# A nanobody against ribosomal protein eS24

The surface this nanobody covers is a stretch of helix and its neighbouring loops, where acidic side chains mix with small and nonpolar ones. It belongs to the small ribosomal subunit protein eS24 of a Candidatus Bathyarchaeota archaeon. Every structure and binding effect described here is computed, and none is measured.

Target: MVEAKIVKEVENPLLKRREILFEVPHPRGHTPSVAEAREAVSALKNAPLEAVYVLSLRSMSGRQSSIGRAHVYLSPDYAKIEPEHVRIANLPPQEKKQRKEELKKRKMEMKAKAVGGKK

Starting nanobody: QVQLVESGGGLVQPGGRLRLSCAASGFTFSTNPMQWYRQSPGTERELVAAIGPSGYYTDYGDSVKGRFTISRDNAKTTVYLEMNSLKPEDTATYYCSARYDGTTYWGRGTQVTVSS

Computed backbone of the complex, before any changes:
Amino acid sequence: MVEAKIVKEVENPLLKRREILFEVPHPRGHTPSVAEAREAVSALKNAPLEAVYVLSLRSMSGRQSSIGRAHVYLSPDYAKIEPEHVRIANLPPQEKKQRKEELKKRKMEMKAKAVGGKK
Amino acid sequence: QVQLVESGGGLVQPGGRLRLSCAASGFTFSTNPMQWYRQSPGTERELVAAIGPSGYYTDYGDSVKGRFTISRDNAKTTVYLEMNSLKPEDTATYYCSARYDGTTYWGRGTQVTVSS
């Protein structure tokens, strides 16, 4: 089985994070999801999920693996600078759906408020 | 306070088996990866096994692949190391480890001795 590995790693001391290029194998032909890749990076860097965000994940033709980019923060508090859309994209599918539904509901409520205010 | 307490070590003959446990508390266990390390006198600690927060991803040091299995029970906040086909070179103090809030925490360790 091909092991997940860090291909390149750069420290960003200003943002208190490591910026990582990583490779994740497809051991049974299934491309890993962003959430699964996040778990692999979490384990490789010994960092909690809340400190880890996968920015991109792309299948590599001919290698049975995916290559991706991630940020690994020193702690979850520093990870709060990660843009909200990246943070949502890294949630498990059920939580991602719930978070997207919450945002949609808030937008609809704000829209309804604006329309009602014309009266 | 983060606490990691290893147990299950002991003296076994070559080819024997042991199951190590690490009881964890004081941090969000279910979102943290966990590791087992080992150290023999005069050497640096070496990674034995790592497991992702949900248990989806596991990884092993080359010398223990196929013989050791890491697992976790998030409801019991416990990580395990099943050790089979033990060899004299597996003799070491085994440590459970977690990183939380920028700090790496270690248990006190449990001794495993493989000898005739």

Numbering runs sequentially along each chain, without an antibody scheme. Mutated positions always belong to the nanobody, and each variant is compared with the parent sequence, the best design so far.

## CDR1 and the adjoining loops

Q: What follows from T to S at position 31, R to Y at 99 and D to Y at 101?

A: Predicted affinity falls. In the parent, T31 hydrogen-bonds to the target's L49 and E50, R99 rests against target N46, and D101 grazes target S75. The variant has no reliable pose, so the cause is unclear.

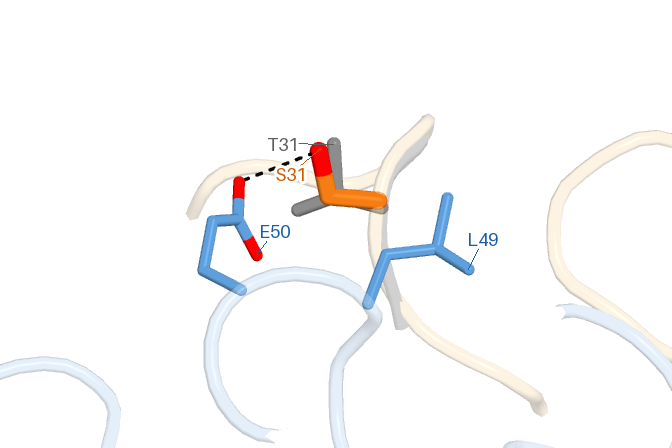
T to S at position 31 beside target L49 and E50, with the old side chain gray, the new one orange and target residues blue. Only one of the repeated predictions is pictured each time, with dashes for its possible hydrogen bonds; some don't hold up in repeat predictions, and the text doesn't count them.

Q: And T to S at position 31, P to S at 53 and R to Y at 99?

A: Predicted binding is about unchanged, and the parent stays. The pose shifts and none of the three new residues keeps a steady contact, although P53 originally lies against the target's E39, S42 and L49. These losses do not explain the level result.

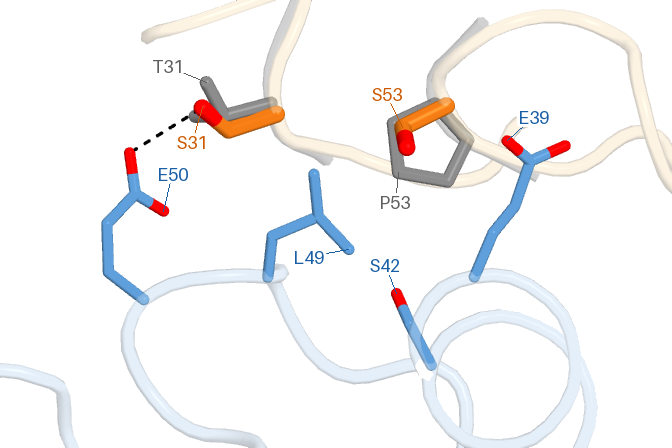
Serines at positions 31 and 53, with target E39, S42, L49 and E50.

Q: What about P to T at position 33 with S to D at 54?

A: The pair is predicted to weaken binding greatly, leaving no dependable pose. The parent's P33 nestles among target S42, A43, N46 and A47, while its S54 hydrogen-bonds to target E39. Aspartate may repel that glutamate, and threonine may fit less snugly than proline.

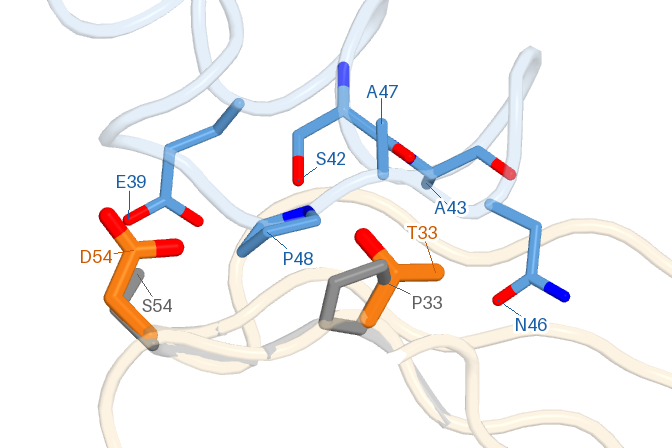
T33 and D54 overlaid on the parent's pose, near target E39, S42 and N46.

## CDR2 and the target helix

Q: How does A to Q at position 50 fare with Y to F at 57?

A: This variant is predicted to bind more tightly and becomes the parent. Q50 just reaches the target's A43 and L44, where alanine has no steady contact. F57 keeps tyrosine's contacts with target A4, A40 and A43 and adds E39. A ring without a hydroxyl plausibly suits this alanine-rich patch, though either mutation may contribute.

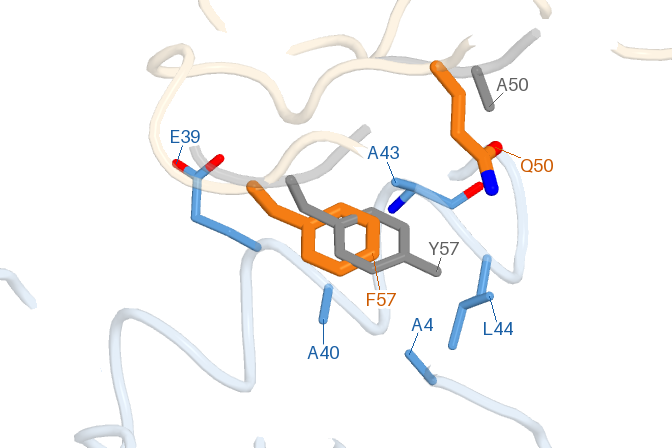
Y to F at position 57 and A to Q at 50, with target A4, A40, A43 and L44.

Q: Suppose we make G to R at position 52 and F to Y at 57?

A: Predicted affinity falls sharply, and no trustworthy pose emerges. G52 lies just off the target's E39 and A43, probably leaving too little room for arginine. The hydroxyl restored at 57 may add to the cost.

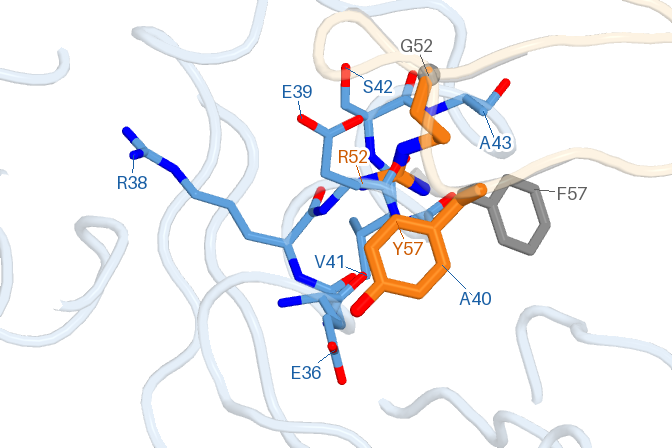
R52 and Y57 overlaid on the parent's pose, along target E36 to A43.

Q: What comes of N to E at position 32 and P to Y at 53?

A: The variant is far less likely to bind, by the model, and cannot be placed confidently. The parent's N32 leans on target P48, and its P53 on target S42 and L49. A new charge or a bulky ring could disturb that fit.

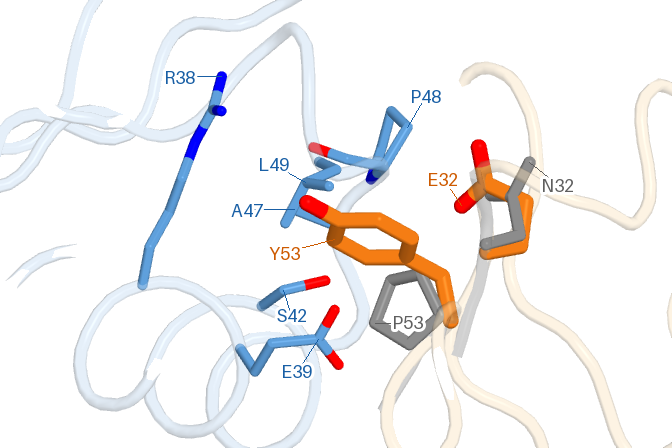
E32 and Y53 overlaid on the parent's pose, near target S42, P48 and L49.

Q: How about T to F at position 31 with P to N at 53?

A: These mutations are predicted to impair binding severely, again without a reliable pose. Phenylalanine lacks threonine's hydroxyl for bonding near target E50, and asparagine puts a polar group beside target L49. Either could matter.

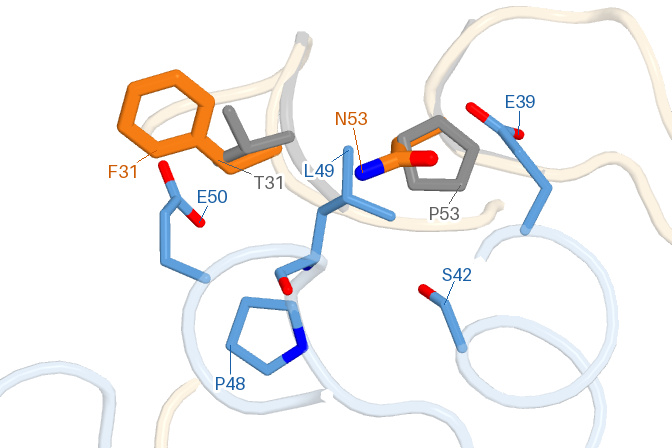
F31 and N53 overlaid on the parent's pose, near target S42, L49 and E50.

Q: What happens with F to Y at position 57 and R to Y at 99?

A: The variant is predicted to bind more weakly. Y99 meets target N46 as arginine does, whereas Y57 keeps the three target alanines but loses E39. That hints at position 57, without isolating it.

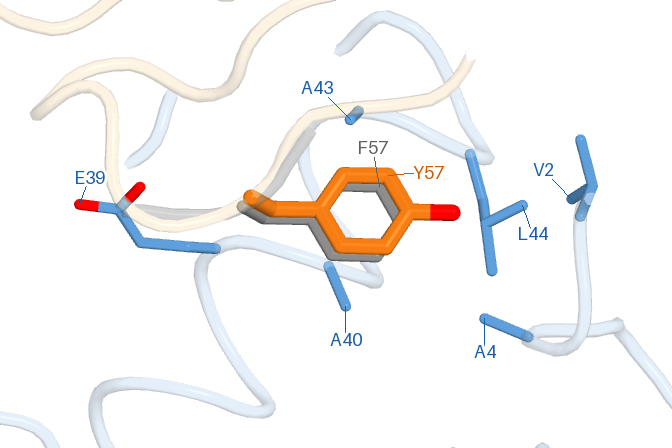
F to Y at position 57, with target A4, E39, A40 and A43.

Q: And T to R at position 31, P to E at 53 and S to G at 54?

A: Predicted affinity drops steeply, and the pose is uncertain. Glycine removes the nanobody hydroxyl facing target E39, while glutamate at 53 brings a like charge near it. Arginine might complement target E50, but any such benefit does not rescue this combination.

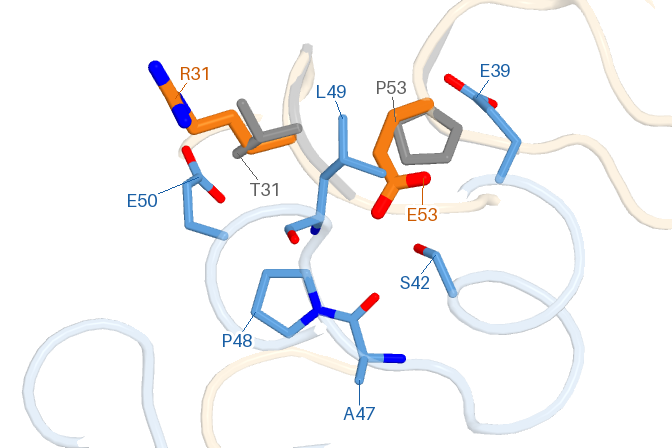
R31 and E53 overlaid on the parent's pose, near target E39, L49 and E50.

## CDR3 and its CDR2 neighbours

Q: What do G to M at position 102 and T to N at 104 do?

A: They are predicted to strengthen binding, and both pass into the parent. Neither old residue touches the target steadily. Now M102 brushes target L74 and N104 brushes target N46. Nonpolar meets nonpolar and amide meets amide, though such light contacts explain the gain only tentatively.

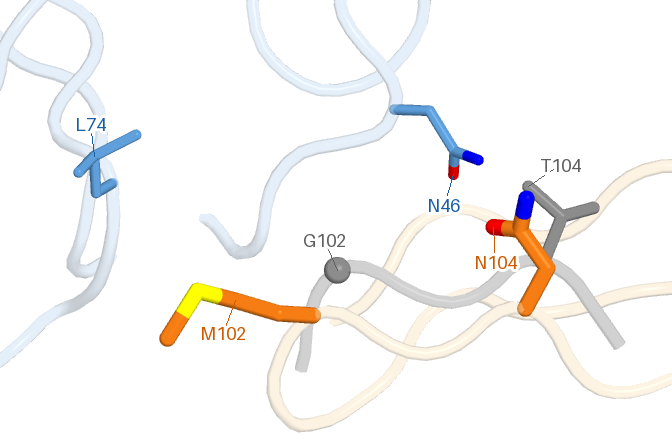
G to M at position 102 and T to N at 104, with target L74 and N46.

Q: What of D to V at position 59 with R to Y at 99?

A: The variant is predicted to bind far more weakly, with no convincing pose. Valine removes a negative charge near target E3, which ought to help, and R99 has only target N46 as a partner. The contacts leave this result unexplained.

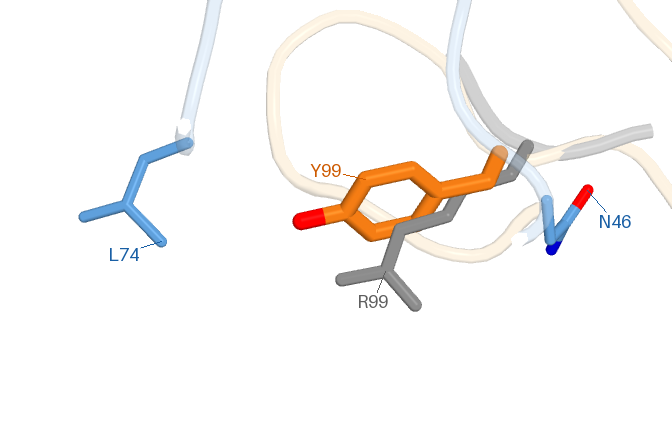
R to Y at position 99, with target N46 and L74.

Q: Suppose we try P to Y at position 53 and Y to P at 56?

A: Predicted affinity falls a long way, and the model finds no firm placement. Position 56 gives up the ring lying against target E36, while 53 gains bulk beside the helix. Moving the proline may also reshape CDR2.

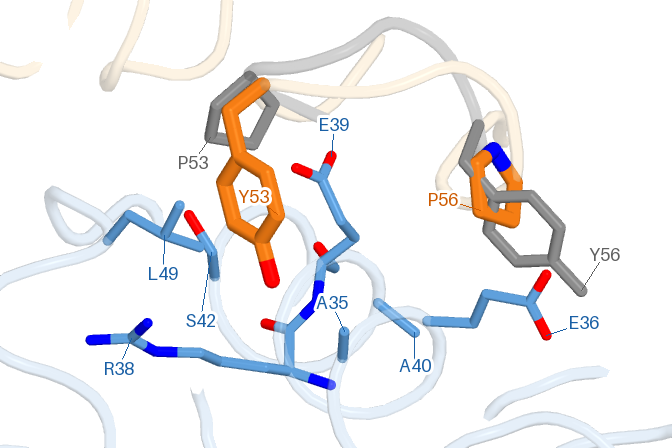
Y53 and P56 overlaid on the parent's pose, near target E36, E39 and S42.

Q: How do F to Y at position 57 and R to Y at 99 fare in the present parent?

A: Here they are predicted to weaken binding greatly. F57 now also reaches target L44, and tyrosine loses both that contact and E39, while position 99 still meets target N46. The hydroxyl may keep the ring from settling in.

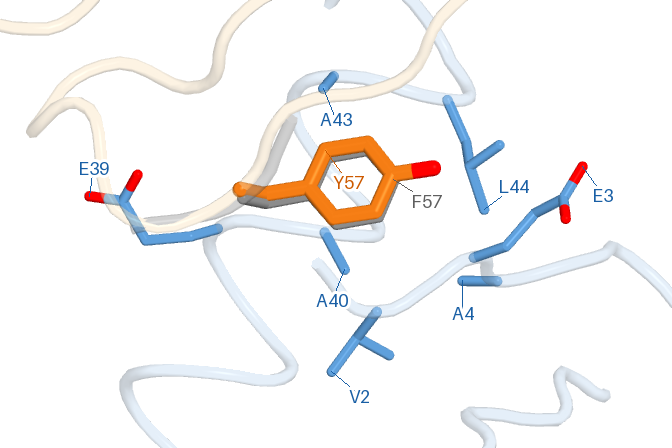
F to Y at position 57, with target A4, E39, A43 and L44.

Q: What about Y to W at position 56 and R to S at 99?

A: This variant is less likely to bind, by the model. Both positions keep their target partners, E36 and N46 respectively. The nanobody's Q35 gains a hydrogen bond to N46, while its F57 loses target E39. That exchange does not clearly account for the decline.

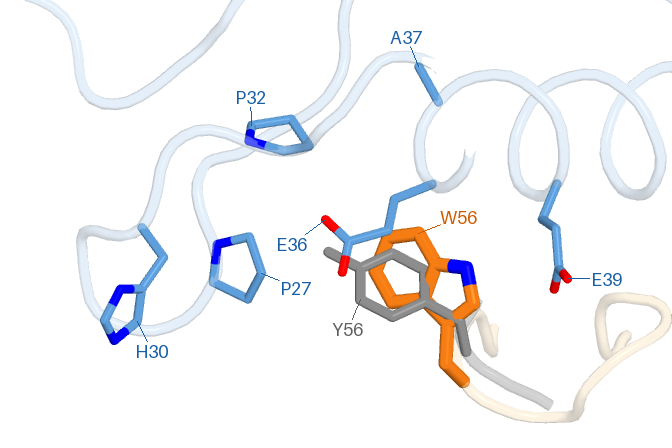
Y to W at position 56, with target P27, E36 and E39.

## Across the three loops

Q: What results from G to A at position 52, Y to W at 56 and D to V at 59?

A: The trio is predicted to improve binding and is carried forward. A52 presses against target E39, which G52 only skims. W56 covers target E36 and E39 and hydrogen-bonds to the E36 backbone. V59 removes the like charge near target E3 and lightly touches L44.

Elsewhere, the nanobody's Q35 bonds to target N46 and its Q50 to the backbone of target A43, though F57 loses E39. W56 and V59 each also appear in a poorer variant, so their value seems to depend on the accompanying mutations.

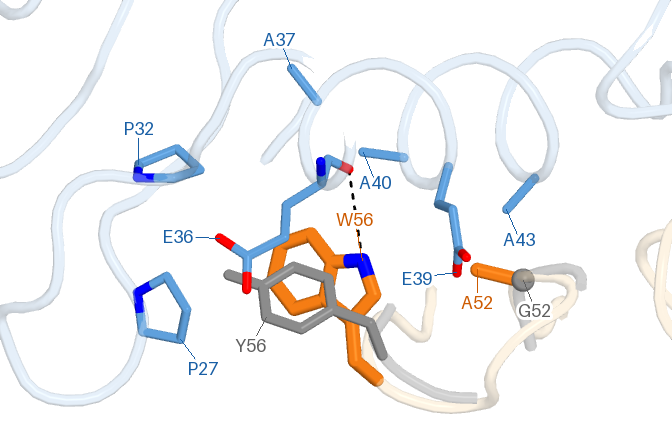
Y to W at position 56 and G to A at 52, with target E36, E39 and A43.

Q: And T to S at position 31, P to G at 33 and M to S at 102?

A: Predicted affinity falls heavily, with no secure pose. All three side chains shrink, probably giving up packing against target E50, the patch around A43, and L74 and S75, respectively.

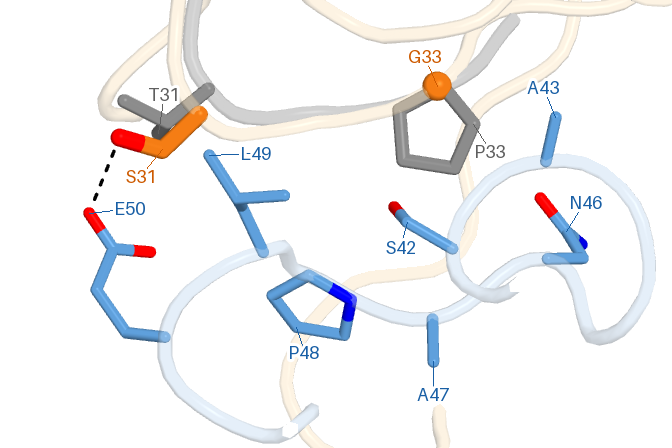
P to G at position 33 and T to S at 31, with target A43, N46 and E50.

Q: What follows from P to T at position 33 and S to E at 54?

A: The variant is much less likely to bind, by the model, and its pose is unresolved. As with aspartate earlier, an acid faces target E39. Both variants also replace P33, so the two effects cannot be separated.

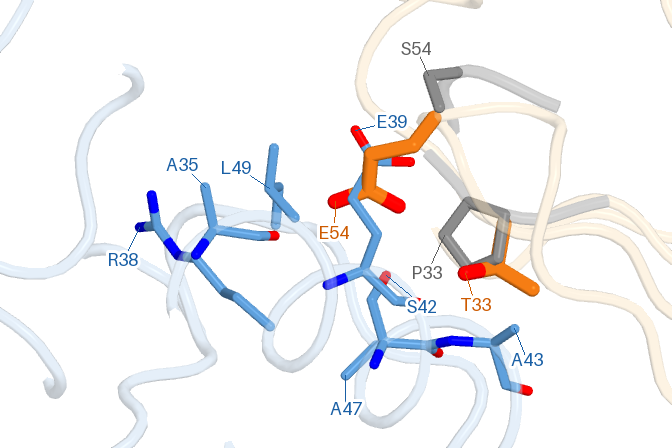
T33 and E54 overlaid on the parent's pose, near target E39, S42 and A43.

Q: What do R to Y at position 99 and T to R at 103 change?

A: Predicted affinity holds about level, and the parent is retained. Y99 lies more fully against target N46 than arginine does, while neither residue at 103 makes steady contact. Tyrosine at 99 thus appears tolerable in some settings.

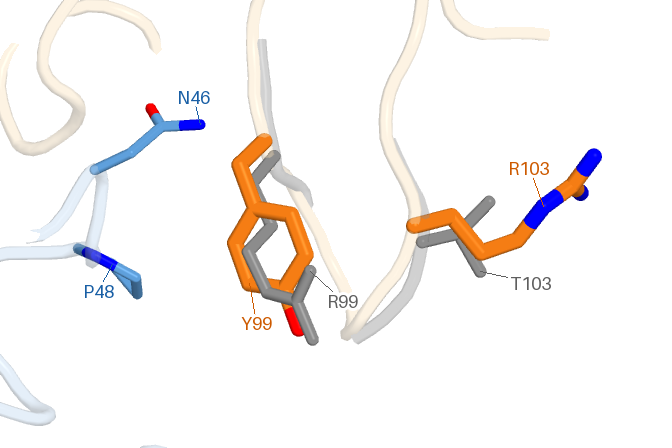
R to Y at position 99 and T to R at 103, with target N46 and P48.

## The whole interface

The best design carries Q50, A52, W56, F57, V59, M102 and N104. It is predicted to bind far more tightly than the starting nanobody, with moderate confidence in the modelled interface.

Final nanobody: QVQLVESGGGLVQPGGRLRLSCAASGFTFSTNPMQWYRQSPGTERELVAQIAPSGWFTVYGDSVKGRFTISRDNAKTTVYLEMNSLKPEDTATYYCSARYDMTNYWGRGTQVTVSS

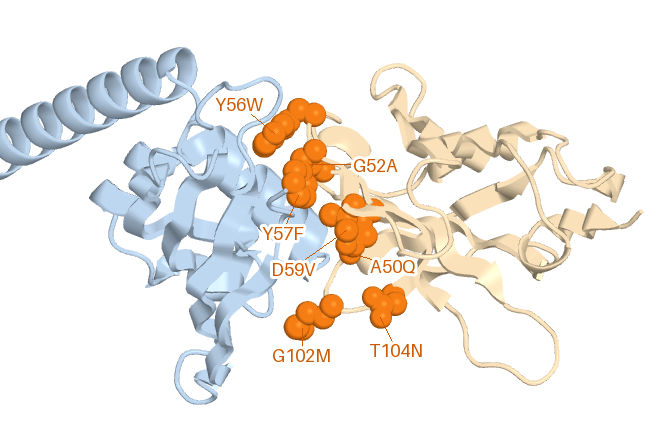
The final complex, with the target pale blue, the nanobody pale orange and the mutated side chains as orange spheres.

So what does this target want? In CDR1, the predictions favor keeping T31 to hydrogen-bond with target L49 and E50, N32 against target P48, and the compact P33 beside target A43. Nearby, the nanobody's glutamines at 35 and 50 supply hydrogen bonds to target N46 and the A43 backbone.

In CDR2, they favor small residues at 52 and 53 and a neutral hydrogen-bond donor at 54, all facing target E39. They also favor tryptophan at 56 over target E36, phenylalanine at 57 on the alanine patch, and an uncharged 59 near target E3, which forms a salt bridge with framework K65. CDR3 contributes a nonpolar M102 against target L74.

The predictions argue against bulk at 52 or 53, acids facing target E39, replacing P33 and restoring the hydroxyl at 57. Because every variant combines mutations, each of these preferences remains an inference.